# Fitting a nanobody to a DjlA-like domain

Our target was a Myxococcota protein annotated as containing a co-chaperone DjlA N-terminal domain. The site was mostly helical, with a hydrophobic patch bordered by acidic side chains and a short loop.

Target sequence: MQHPSVNDPARHAEIGLCVLLAVADGDISEGEIGALSSRLGSLVGDEVPAIALGAIVESEISKMSALGPDRYVRTLVDRLPRARRQAALRGALVVAFADGLAPEEERMFRDVAIELGIEGPTADTMLDEVRGGVPGPPSV

Starting nanobody: EVQLVESGGGLVQTGDSLRLSCAASGSLRFLISMAWFRQAPGKQRELVARVYSSGRTEYADFAKVRFTISRDTAKQTVYLQMSSLRPEDTAVYYCAVRILINTYWGQGTQVTVSS

In silico complex, binder last:
């Protein structure tokens, strides 16, 4: 399956979803932005050059800051056709939570899923897929 | 736009307790965390305690035993219960709220602990 072009608003919104989920654990640093951009490169392959991907990440961060949270999330929803929302959110989970999922990250994911109109059972399935058969919390 | 109002500061004696409050007005959708920072004269602003939207908390080493952060979600208010206060705790205490990448700051409330 090929990703949309670098100028596609839906592609930018998919990247914005990744940024939004990545900020859920509180801090956003140059190192964390770099790590996010690197993971995005792994996901999109050769369709988007690394330099263009970094610029898109920075552009979405700038929009997030300038518009504020409610308006920014609305622009994400508006740029994502309903048919692409599940795949976009699933991809963002893989990118943003590569090292596991903290409770605040899961909470952000669920809030975003609601904004995208994704039902609870579908969101549960996405979380299960990212966890990849990881056992539940240890009893101790 | 989120606005923050701190209260509860004042002049107290060594060993006293104080409870700081910070009420947020406006929407807290997509809240990451609410936190208390402090800044003593001539020092950099430093984290005291943070509570994440999940309820998870973080404390600076100096605060772990003596201070407790808590949140009333219905009132959009974060509290800092400070016990066993010392002169070293004298500072302006700032409320901070992070929503996505934006941080909103209160004006600060003075806490002065006399010997």
């Amino acid at each position: 399956m090929q990703h949309p072009s670098v100028n596609d608003p839906a592609r930018h919104a998919e990247i914005g979803l990744c940024v939004l989920l990545a900020v859920a654990d509180g801090d956003i640093s140059e190192g964390e932005i770099g790590a996010l951009s690197s993971r995005l490169g792994s996901l999109v392959g050769d369709e988007v050059p690394a330099i263009a991907l970094g610029a898109i990440v920075e552009s979405e961060i700038s929009k997030m800051s300038a518009l504020g949270p409610d308006r920014y999330v609305r622009t994400l929803v508006d740029r994502l056709p309903r048919a692409r929302r599940q795949a976009a959110l699933r991809g963002a989970l893989v990118v943003a939570f590569a090292d596991g999922l903290a409770p605040e990250e899961e909470r952000m994911f669920r809030d975003v899923a609601i904004e995208l109109g994704i039902e609870g059972p579908t969101a549960d399935t996405m979380l299960d897929e990212v966890r990849g058969g990881v056992p539940g919390p240890p009893s101790v | 736009e989120v606005q923050l109002v701190e209260s509860g500061g004042g002049l107290v004696q060594t060993g006293d307790s104080l409870r700081l409050s910070c009420a947020a007005s406006g929407s807290l959708r997509f809240l990451i965390s609410m936190a208390w920072f402090r800044q003593a004269p001539g020092k950099q602003r430093e984290l005291v305690a943070r509570v994440y939207s999940s309820g998870r908390t973080e404390y600076a080493d100096f605060a772990k035993v003596r201070f407790t952060i808590s949140r009333d979600t219905a009132k959009q208010t974060v509290y800092l219960q400070m016990s066993s206060l010392r002169p070293e705790d004298t500072a302006v205490y700032y409320c901070a709220v992070r929503i996505l990448i934006n941080t909103y700051w209160g004006q600060g409330t003075q806490v002065t602990v006399s010997s």

All the structures and binding outcomes here were computational predictions, computed rather than measured. Residues are numbered sequentially along each chain, not by an antibody scheme. Each trial was compared with the parent sequence, meaning the best design up to that point.

## CDR2 and the CDR3 tip

Let's begin with Y52→G, which removed a binder tyrosine that only grazed the target's E104. This substitution was expected to lower affinity. The model could no longer place the binder reliably, perhaps because glycine left a gap or loosened the loop.

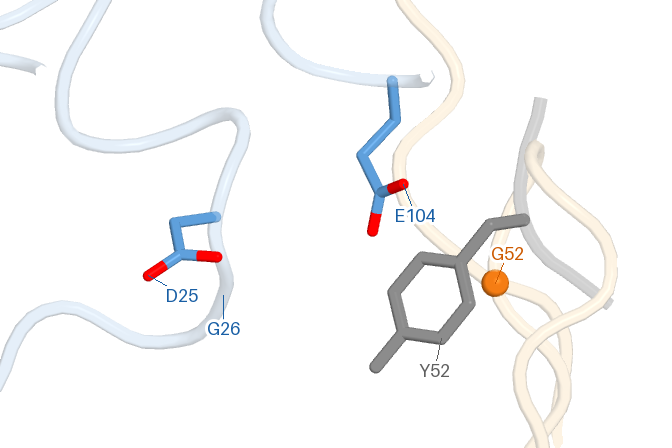
Y52→G near target D25, G26 and E104, with the old side chain in gray, the new one in orange and target residues in blue. Throughout, dashed lines are the polar contacts of just the one model drawn; a bond that most other predictions lack is treated as absent in the text.

Trial 2 replaced the same tyrosine with Y52→R. The target was predicted to find this binder a tighter partner. Arginine lay against target E104 and hydrogen-bonded to the backbone of D25, although binder S54 lost touch with target P103. A long, positive side chain probably suited this acidic corner, and R52 entered the parent sequence.

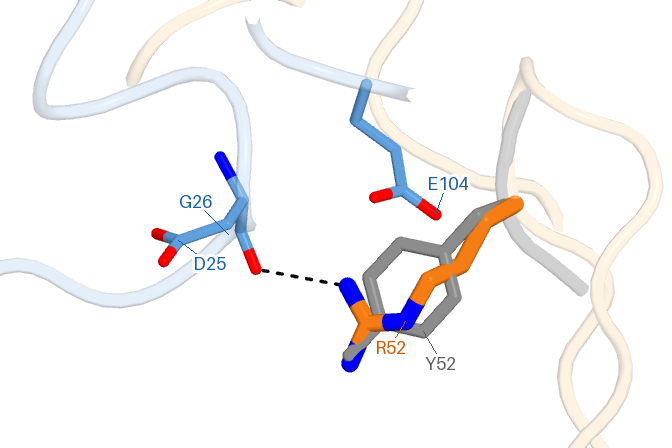
Y52→R near target D25, G26 and E104.

Trial 3 was S54→A + N102→T. The serine had hydrogen-bonded to target E104, and the asparagine to the backbone of target S65. What the pair did, basically, was boost predicted binding. Alanine nestled against target P103 and E104, while threonine met P69. Snug packing may have outweighed the lost hydrogen bonds, though neither substitution could be credited alone. Both were carried forward.

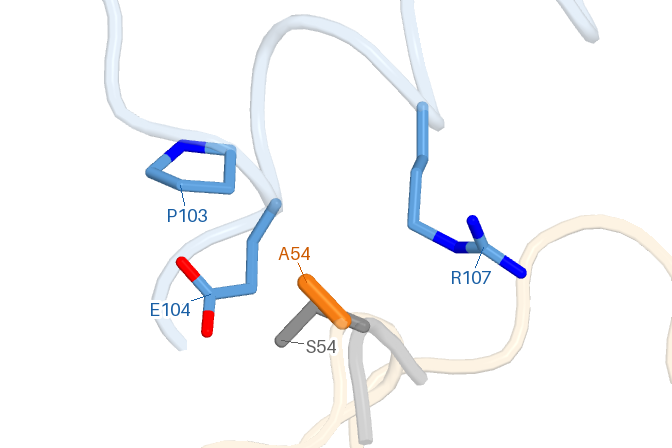
S54→A near target P103, E104 and R107.

Trial 4, A54→Y + I101→L, changed that alanine along with an isoleucine touching target V23, I61, M64 and S65. The pair was expected to leave affinity about intact. Tyrosine retained the alanine's partners, but leucine reached only V23 and M64. Binder R29 gained contact with target D111, while binder R52 lost E104. Gains and losses may have cancelled, and the parent sequence stayed.

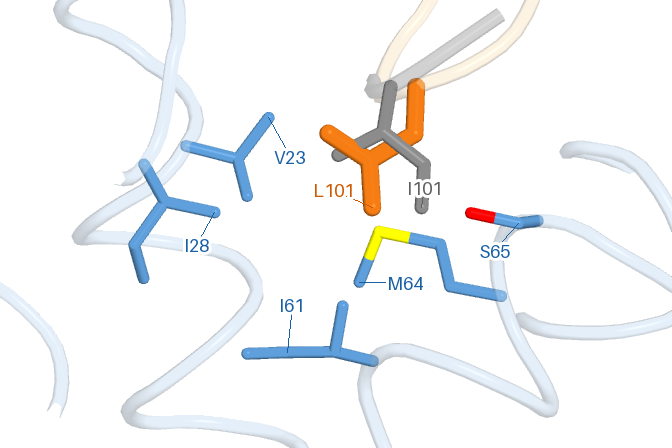
I101→L near target V23, I61, M64 and S65.

In trial 5 came L100→I + I101→M. The leucine had rested on target L20, M64, P69 and M108, beside the isoleucine we just met. The target was predicted to find this a far looser partner. I100 no longer reached M108 and M101 touched only M64, while binder R29 gained a hydrogen bond to the backbone of target D111. Both new residues were hydrophobic, so the trouble was probably shape.

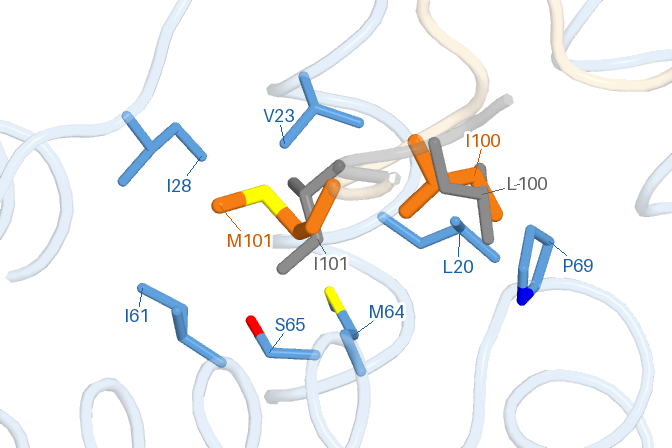
L100→I + I101→M near target L20, V23, I61, M64 and P69.

## Around the charged rim

Trial 6, R29→Y, took a CDR1 arginine that formed salt bridges with target D70 and E115. What this did was sharply reduce predicted binding. No dependable binding arrangement emerged, plausibly because a neutral ring could not stand in for a positive charge between acids.

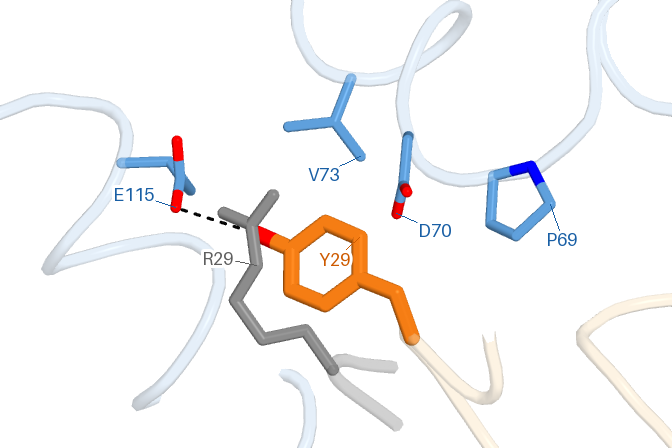
R29→Y near target P69, D70, V73 and E115.

Trial 7 was S53→W, where the binder's backbone had hydrogen-bonded to target R107. It was expected to lower affinity. Tryptophan leaned on target E104 and R107, and new backbone hydrogen bonds linked binder L31 to R107 and binder A54 to E104. But A54 lost its packing against E104, and binder F30 traded target D111 and E115 for P69. The bulky ring seemed to have nudged its neighbors out of place.

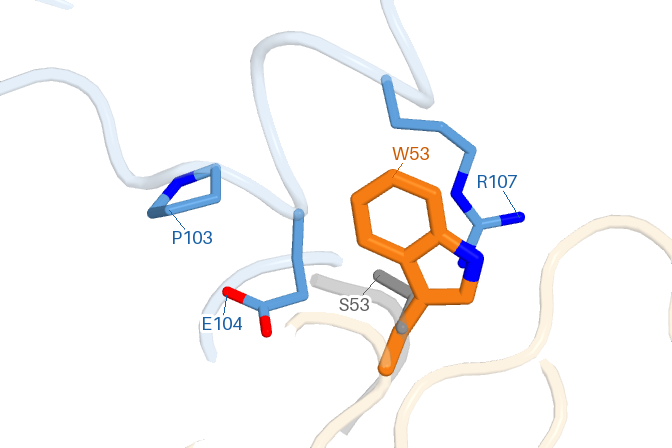
S53→W near target P103, E104 and R107.

Trial 8, R98→S, shortened a CDR3 arginine that lay against target G26 and hydrogen-bonded to its backbone. The target was predicted to find the result a looser partner. Serine made no lasting contact and was presumably too short to reach that loop.

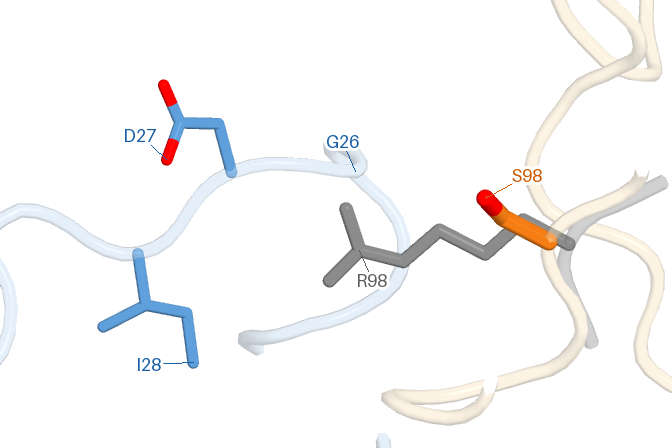
R98→S near target G26, D27 and I28.

## The helical face and its flanking arginines

Trial 9 was F30→I, at a CDR1 phenylalanine seated against target V73, M108, D111, V112 and E115. Its effect was to reduce predicted binding greatly, and the model found no convincing complex. Hydrophobicity was apparently not enough without the ring's breadth.

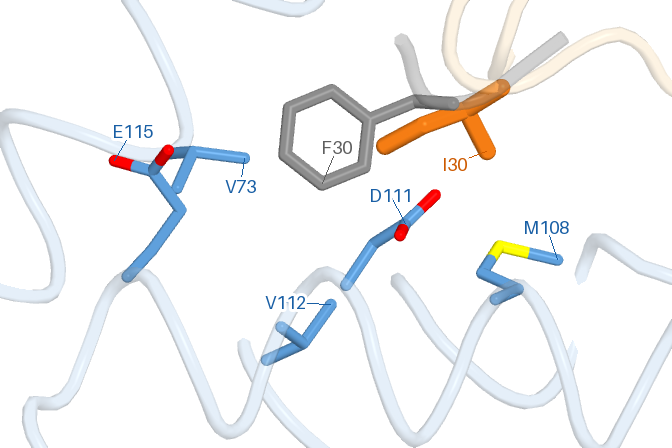
F30→I near target V73, M108, D111, V112 and E115.

Trial 10, R52→Q + R98→L, replaced the arginines that hydrogen-bonded to the target backbone at D25 and G26. The pair was expected to lower affinity substantially. Glutamine still touched target E104 but lost the bond to D25, and leucine found no stable partner. Giving up both grips on an acidic loop probably explained the drop, though each substitution's share was unknown.

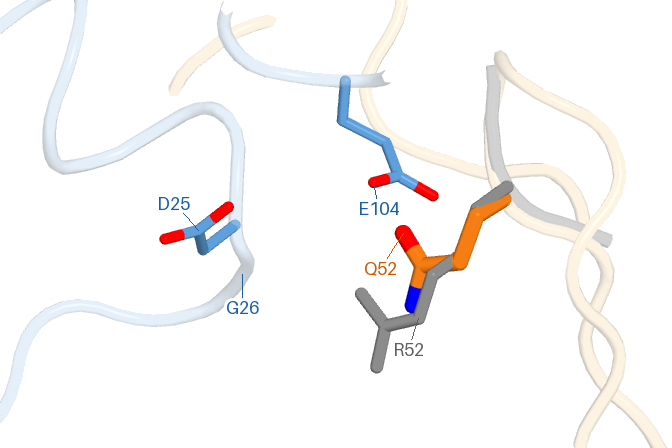
R52→Q near target D25, G26 and E104.

## The CDR3 tip and CDR2 again

Trial 11 took I101→L alone, where isoleucine had touched target V23, I61, M64 and S65. The target was predicted to find this binder a tighter partner. Leucine kept V23, I61 and M64, and backbone hydrogen bonds appeared from binder E1 to target D70 and from binder F30 to target D111. The local contacts did not explain the gain, though the whole binder may have settled better. L101 joined the parent sequence, and in hindsight A54→Y had probably masked its benefit in trial 4.

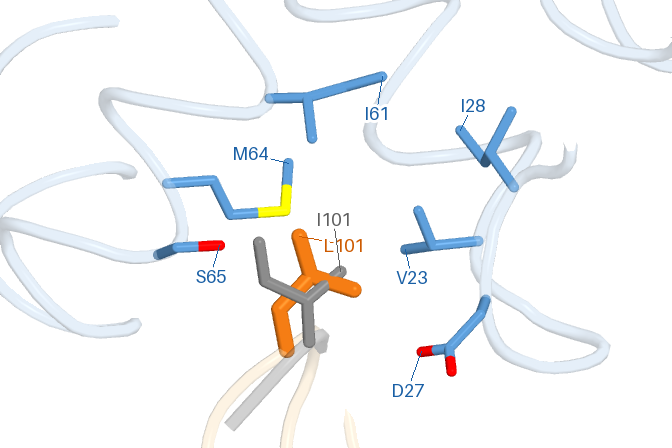
I101→L near target V23, I61, M64 and S65.

Trial 12, L101→Q, put an amide where leucine had met target V23, I61 and M64. What it did was cut predicted binding severely. The binder's placement became uncertain, likely because this greasy patch offered a polar group little in return for shedding water.

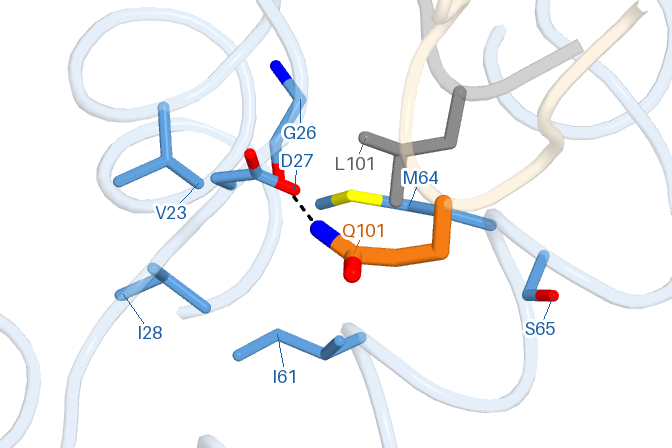
L101→Q near target V23, I61, M64 and S65.

In trial 13, A54→N replaced the alanine tucked against target P103 and E104. It was expected to lower affinity markedly. Asparagine touched only E104, with which binder R52 lost contact and binder R56 lost its salt bridge. Binder E1 also gave up its hydrogen bond to target D70, leaving like charges close together. A larger polar group here may have shifted the whole fit.

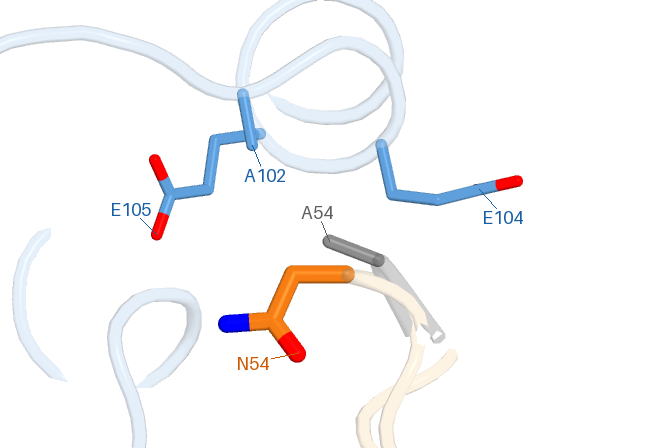
A54→N near target A102, E104 and E105, with the old binder laid onto the new pose.

## CDR1 against the helices

Trial 14 was F30→T. In this parent sequence, the phenylalanine touched target L20, V73, M108, D111, V112 and E115, and its backbone bonded to D111. The target was predicted to find the variant a much looser partner. No trustworthy complex was modelled, and threonine, like isoleucine, was probably unable to fill the ring's space.

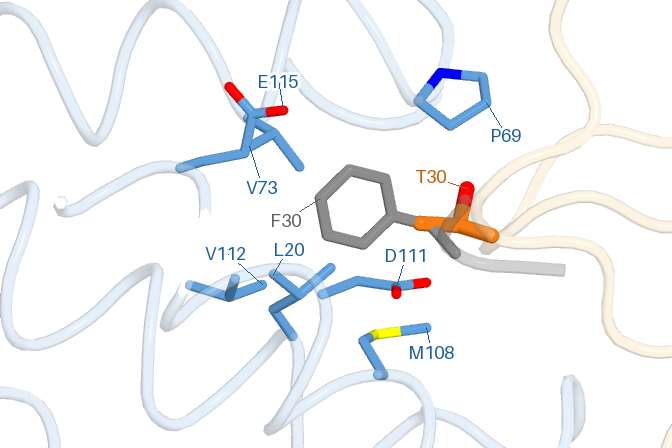
F30→T near target L20, V73, M108, D111, V112 and E115.

Trial 15, F30→S + L31→V, changed that same ring and a neighboring leucine with no persistent target contact. What the pair did was reduce predicted binding steeply. Again the model could not settle on a placement. Losing the ring was the likely cause, given the other substitutions there, but valine's part was not isolated.

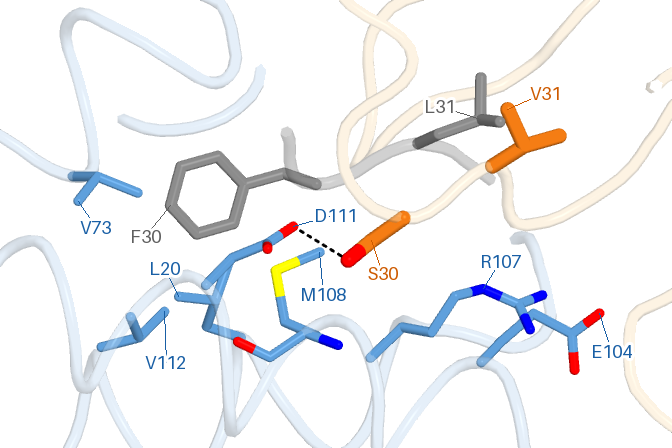
F30→S + L31→V near target L20, V73, R107, M108, D111 and V112.

## What this surface asked of a binder

The best design came from trial 11 and carried Y52→R + S54→A + I101→L + N102→T. It was predicted to bind far better than the starting nanobody, with moderate confidence in the modelled interface.

Final nanobody: EVQLVESGGGLVQTGDSLRLSCAASGSLRFLISMAWFRQAPGKQRELVARVRSAGRTEYADFAKVRFTISRDTAKQTVYLQMSSLRPEDTAVYYCAVRILLTTYWGQGTQVTVSS

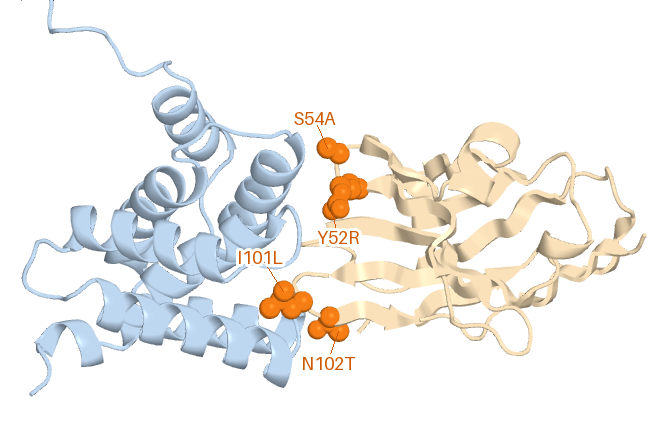
The whole final complex, with the target in pale blue, the binder in pale orange and side chains that differ from the start as orange spheres.

So what did the predictions favor? At the center, they favored well-shaped hydrophobic side chains: the binder's F30 ring against target V73, M108 and V112, and its L100 and L101 over the patch formed by target L20, V23, I61 and M64.

Around that core, they favored binder arginines facing the target's acids. R29 paired with E115, R52 reached the D25 backbone, and R98 lay on G26 and paired with D27. R56 bridged to E104, though it was never varied. Small residues suited binder positions 53 and 54, with alanine at 54 adopted together with threonine at 102.

The predictions argued against shrinking the binder's ring at 30, placing amides at 54 or 101, crowding position 53, or trading the arginines on the rim for neutral side chains.